Designing a minibinder against a bacterial thioredoxin

The target is the bacterial thiol reductase thioredoxin: MFQDFDPHRPEPARESVDAMKGPAVLEFGANWCPICQGAQPLIKAALDKHPEIEHIKVEDGKGKPLGRSYKVKLWPTLIFLKDGQEVARLVRPDNGGAIAKALAEL

The starting binder is: SEYYRRMNPEEFRREVRENLEAYRDILEILRGKVRRARSRREARRLKREFYDFLEEKFRHDYEELYYGAGRSRRKRELVREFRREGERIIRRVF

All structures and effects described here come from a prediction model and may not reflect real binding.

Imagine a candidate that differs from the starting binder only by Glu64Asp, in its third helix: how would its affinity compare? It is predicted to be much higher. Glu64 only grazes the target's Lys62, Gly63 and Arg68, whereas Asp64 rests against Lys62 and hydrogen bonds to the backbone of Gly63. The shorter side chain probably holds the same charge at a better distance from this loop. The binder's second helix also gains contacts with the target's Lys73. This candidate becomes the incumbent, the best design so far and the basis for the next substitution.

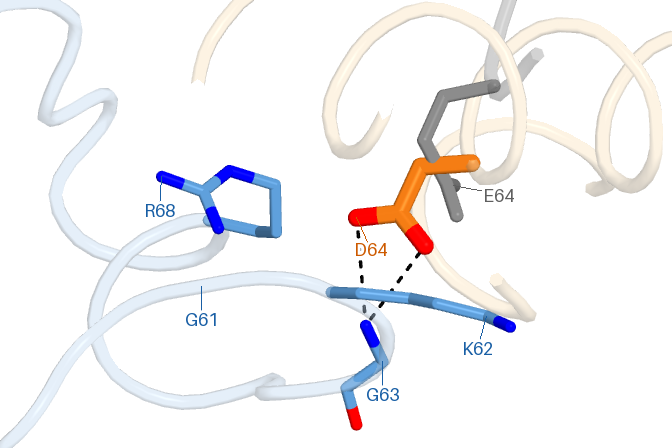
Glu64Asp near the target's Gly61, Lys62, Gly63 and Arg68, with the old side chain gray, the new one orange and target residues blue. Only one of the repeated predictions is pictured each time, with dashes for its possible hydrogen bonds; the text follows the consensus of the predictions, so the two can differ.

Relative to the incumbent, is the Phe50Leu candidate a tighter or a looser binder? Far looser, the model predicts. Phe50, in the third helix, lies against the target's Pro34 and Ile35, while leucine keeps no stable contact with the target. Leucine is hydrophobic too, but seems to lack the reach and broad face needed to cover this pair. Phe50 stays.

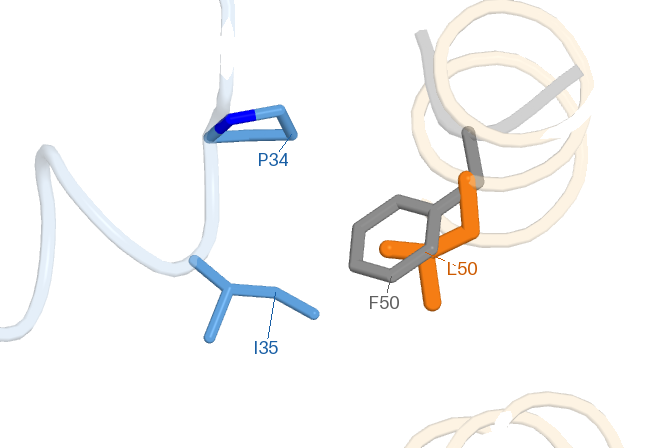
Phe50Leu beside the target's Pro34 and Ile35.

Does Asn19Gln, in the second helix, hurt binding? No, it is expected to help. Asn19 already touches the target's Lys73, and glutamine keeps that contact while adding a hydrogen bond to the lysine's backbone, plausibly because its amide reaches farther. The binder's Lys57 also settles against the target's Trp75. Gln19 joins the incumbent.

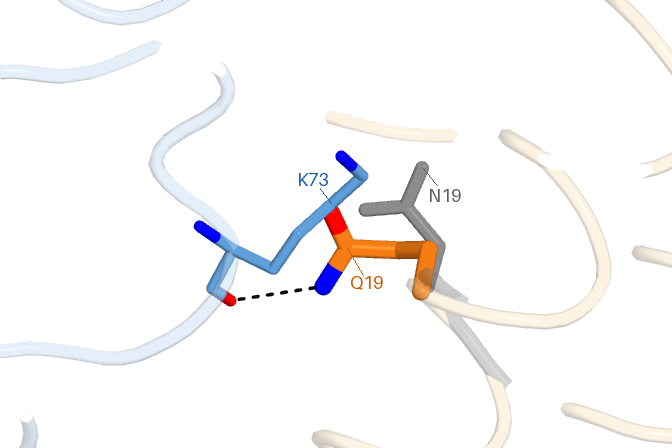
Asn19Gln beside the target's Lys73.

How would affinity change with Asp25Ile, also in the second helix? It is predicted to stay about the same. Asp25 scarcely meets the target's Leu74, and isoleucine makes proper contact with it. Pairing two hydrophobic side chains makes chemical sense, but brings no evident gain here, and the incumbent keeps Asp25.

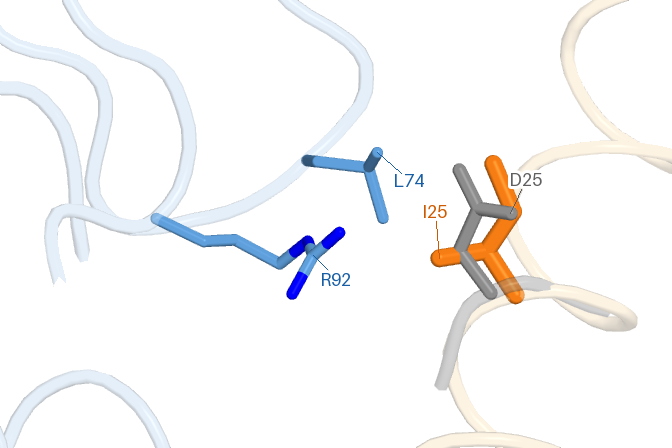
Asp25Ile near the target's Leu74 and Arg92.

Is a candidate carrying both Phe53Trp and His60Asp, in the third helix, tighter or looser? It is modelled as much looser. Phe53 touches the target's Trp32, Cys33, Pro34 and Trp75, and tryptophan keeps all but Trp75. Asp60 lies against the target's Lys62, as histidine did. Elsewhere, the binder's Gln19 loses its hydrogen bond and its Phe50 loses the target's Ile35. The larger ring may fit poorly and shift its neighbors, but the two substitutions cannot be judged separately. Neither is kept.

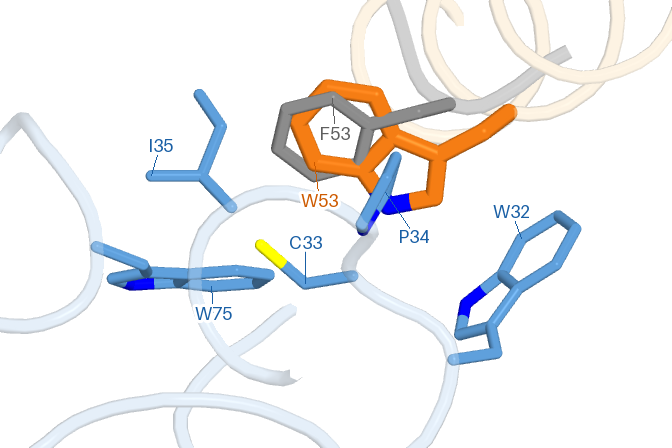
Phe53Trp with the target's Trp32, Cys33, Pro34, Ile35 and Trp75.

Does Gln19Phe weaken binding? No, the prediction is that it strengthens it. Phenylalanine gives up the hydrogen bond to the backbone of the target's Lys73 but still lies against that residue. A lysine has a long hydrocarbon stem, and a flat ring over it may be worth more than the lost bond. The binder's Asp64 also gains a salt bridge with the target's Arg68, and its Asp25 now contacts the target's Leu74. Phe19 is carried forward.

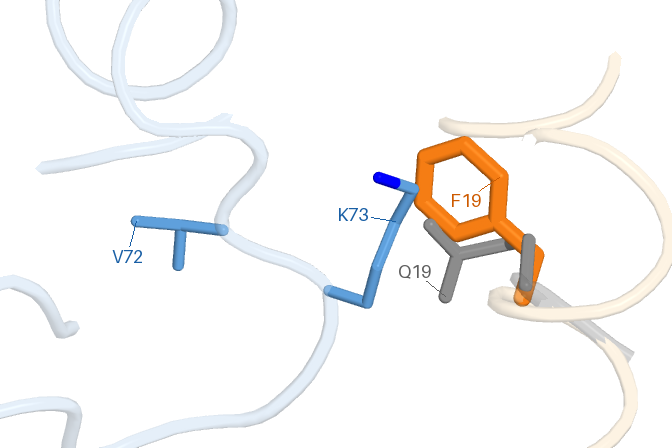
Gln19Phe beside the target's Val72 and Lys73.

Suppose the only substitution is Phe53Met: where does affinity end up? Below the incumbent's, according to the model. Methionine retains the target's Trp32, Cys33 and Pro34 and picks up Ile35, but loses Trp75, just as tryptophan did. A flexible chain probably fills this site less well than a rigid phenyl ring. Phe53 remains.

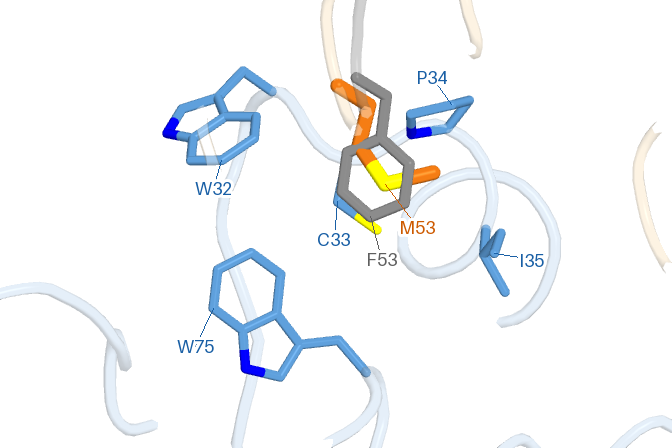
Phe53Met among the target's Trp32, Cys33, Pro34, Ile35 and Trp75.

Does the Phe19Ile candidate hold the target more tightly or more loosely? More loosely, by prediction. Isoleucine still touches the target's Lys73, but the binder's Glu15 no longer lies against that lysine, and the salt bridge from its Asp64 to the target's Arg68 disappears. A short, branched side chain may be a poor stand-in for a flat ring. The incumbent is unchanged.

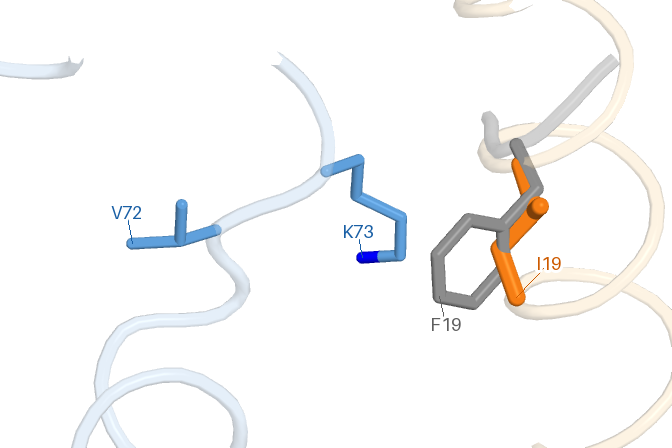
Phe19Ile next to the target's Val72 and Lys73.

Does Phe50Tyr harm binding? No, predicted binding is essentially unchanged. Tyrosine covers the target's Pro34 and Ile35 as phenylalanine does, which suggests that the ring matters and the added hydroxyl is simply tolerated. A salt bridge forms between the binder's Asp25 and the target's Arg92 without evident benefit. The incumbent keeps Phe50.

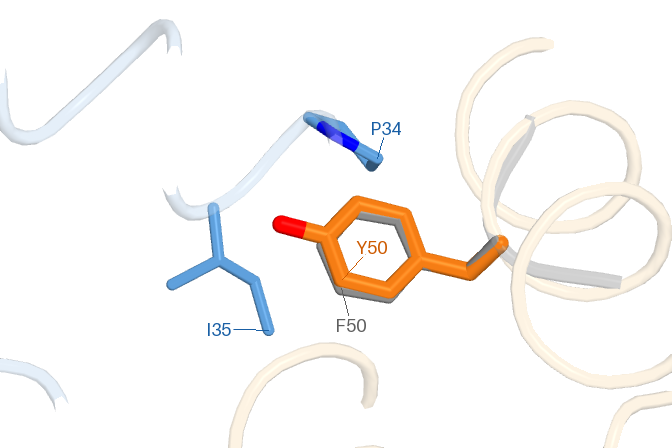
Phe50Tyr with the target's Pro34 and Ile35.

Picture the incumbent with Phe19Met: how would its affinity compare? It is computed to be lower. Methionine maintains contact with the target's Lys73, yet the bridge between the binder's Asp64 and the target's Arg68 is again lost. With both isoleucine and methionine falling short, hydrophobicity alone seems insufficient, and the ring may help seat the binder as a whole. Phe19 stays.

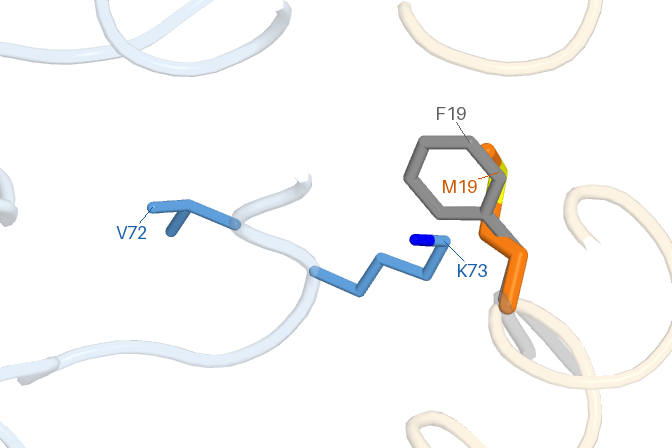
Phe19Met near the target's Val72 and Lys73.

Is the Glu49His candidate, altered in the third helix, tighter or looser than the incumbent? The model expects it to be looser. Both side chains rest on the target's Pro34, and the only new contact is between the binder's Ser1 and the target's Gly63. The contacts do not explain the decline. Glu49 is retained.

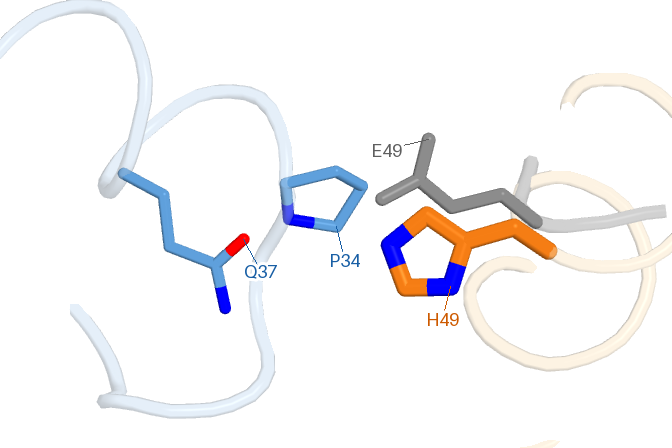
Glu49His near the target's Pro34 and Gln37.

Do Asp25Ile and Glu56Arg together hurt binding? No, they are predicted to improve it. Ile25 contacts the target's Leu74, as Asp25 does by this stage, and Arg56 in the third helix takes the glutamate's place against the target's Trp32. The binder's Asp61 gains a salt bridge with the target's Arg68. Asp25Ile alone made little difference earlier, which hints at position 56, but the background has since changed and Glu56Arg is not tested alone. Both enter the incumbent.

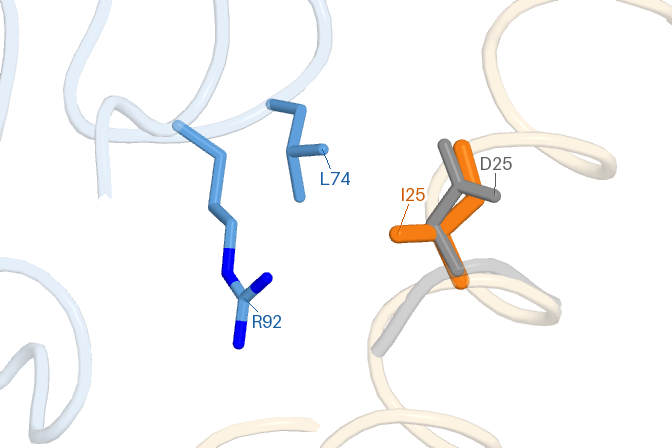
Asp25Ile beside the target's Leu74 and Arg92.

What would Ile25Met do to affinity? The computed affinity is comparable. Methionine lies against the target's Leu74 as isoleucine does, and the bridge from the binder's Asp61 to the target's Arg68 drops out at no clear cost. This position appears tolerant of different shapes. Ile25 stays.

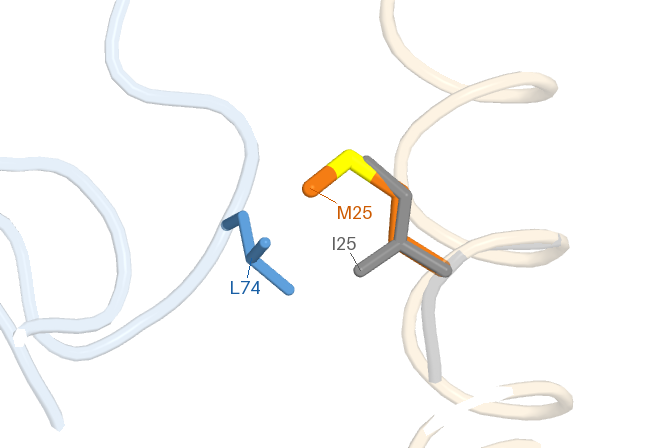
Ile25Met with the target's Leu74.

Is the Glu15Lys candidate, changed in the second helix, a tighter or a looser binder? It is predicted to be far looser. Glu15 forms salt bridges with the target's Lys71 and Lys73. With lysine there, the binder adopts a different pose, in which Lys15 pairs with the target's Asp4. Reversing the charge probably turns attraction to the two lysines into repulsion. The incumbent keeps Glu15.

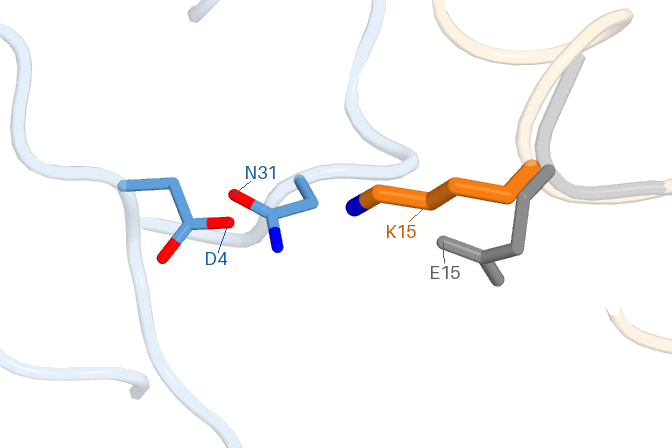
Glu15Lys with the target's Asp4 and Asn31, showing the old binder laid onto the new pose.

Does Glu49Ala cost any binding? Essentially none, in the model. Alanine only brushes the target's Pro34, so the glutamate's contact there seems dispensable. The earlier decline with histidine may therefore reflect something histidine introduces more than the loss of the acid. Glu49 remains.

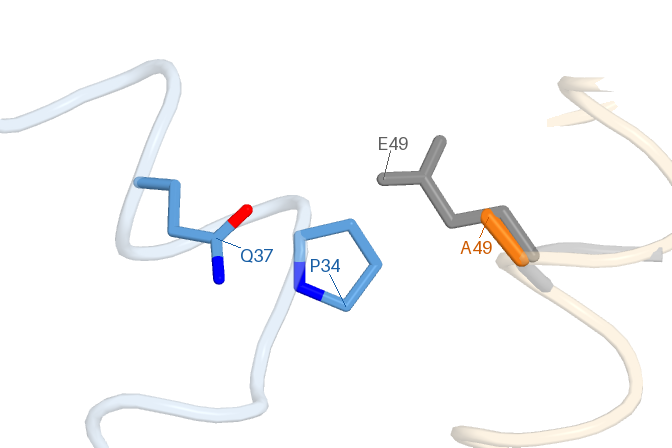
Glu49Ala beside the target's Pro34 and Gln37.

Imagine the incumbent with Arg56Leu: how would affinity compare? It is expected to be roughly unchanged. Leucine rests on the target's Trp32 as arginine does, so a positive charge seems unnecessary, and a hydrocarbon surface against the ring may be enough. Arg56 is kept.

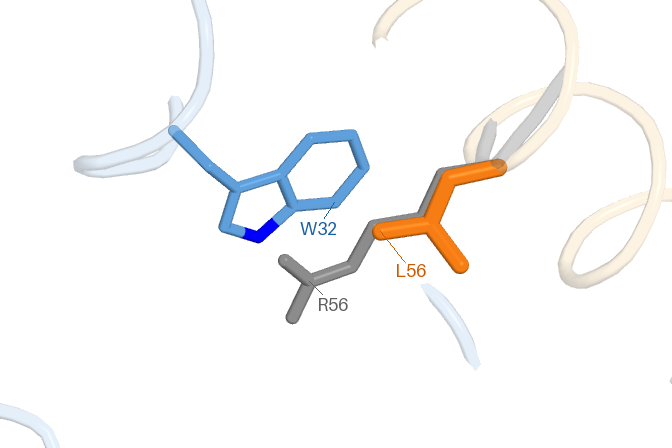
Arg56Leu against the target's Trp32.

Is the Phe50Asp candidate tighter or looser? Much looser, the model predicts. Aspartate has no lasting contact with the target, leaving Pro34 and Ile35 without their ring, and the binder's Ile29 loses its hold on that isoleucine too. A short, charged side chain is a poor match for a nonpolar patch. Phe50 stays.

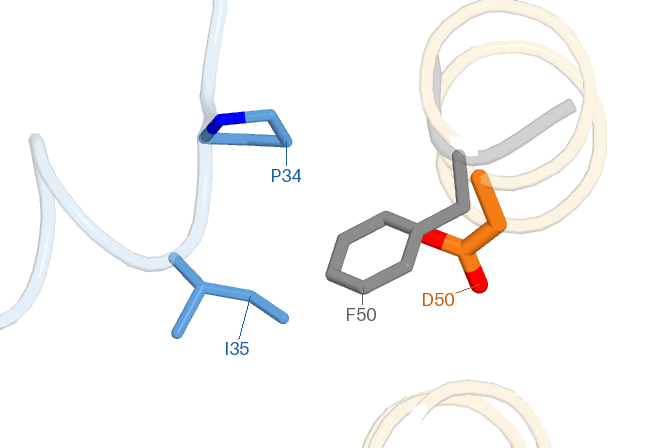
Phe50Asp near the target's Pro34 and Ile35.

The best design overall carries Asn19Phe, Asp25Ile, Glu56Arg and Glu64Asp. It is predicted to bind far better than the starting binder, with a confidently modelled interface.

Its sequence is: SEYYRRMNPEEFRREVREFLEAYRIILEILRGKVRRARSRREARRLKREFYDFLERKFRHDYEDLYYGAGRSRRKRELVREFRREGERIIRRVF

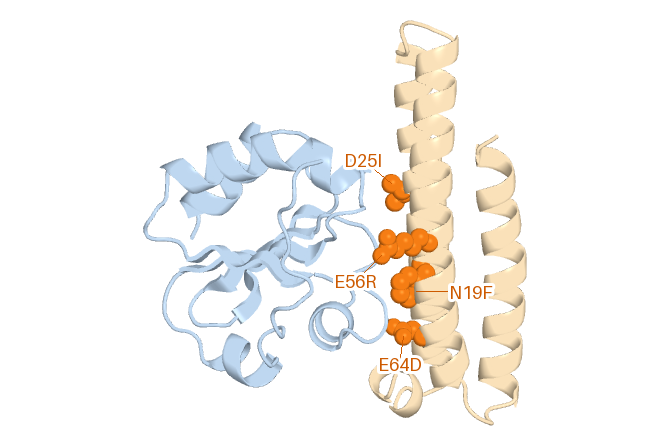
The final complex, with the target pale blue, the binder pale orange and the side chains that differ from the start shown as orange spheres.

So what does this target want from a binder? The predictions favor aromatic rings over its largely nonpolar patch: phenylalanine or tyrosine at binder position 50 for the target's Pro34 and Ile35, and phenylalanine at 53 for Trp32, Cys33, Pro34 and Trp75. Along the target's Lys71 and Lys73 loop, they favor glutamate at binder position 15 and phenylalanine at 19. At binder position 64 they favor the short acid aspartate, which meets the target's Lys62, the backbone of Gly63 and Arg68.

Other binder positions look more forgiving, with isoleucine or methionine serving at 25, arginine or leucine at 56, and glutamate or alanine at 49. The predictions argue most strongly against a positive charge at 15, leucine or aspartate at 50, and tryptophan at 53 combined with aspartate at 60. They also disfavor isoleucine or methionine at 19, methionine at 53 and histidine at 49.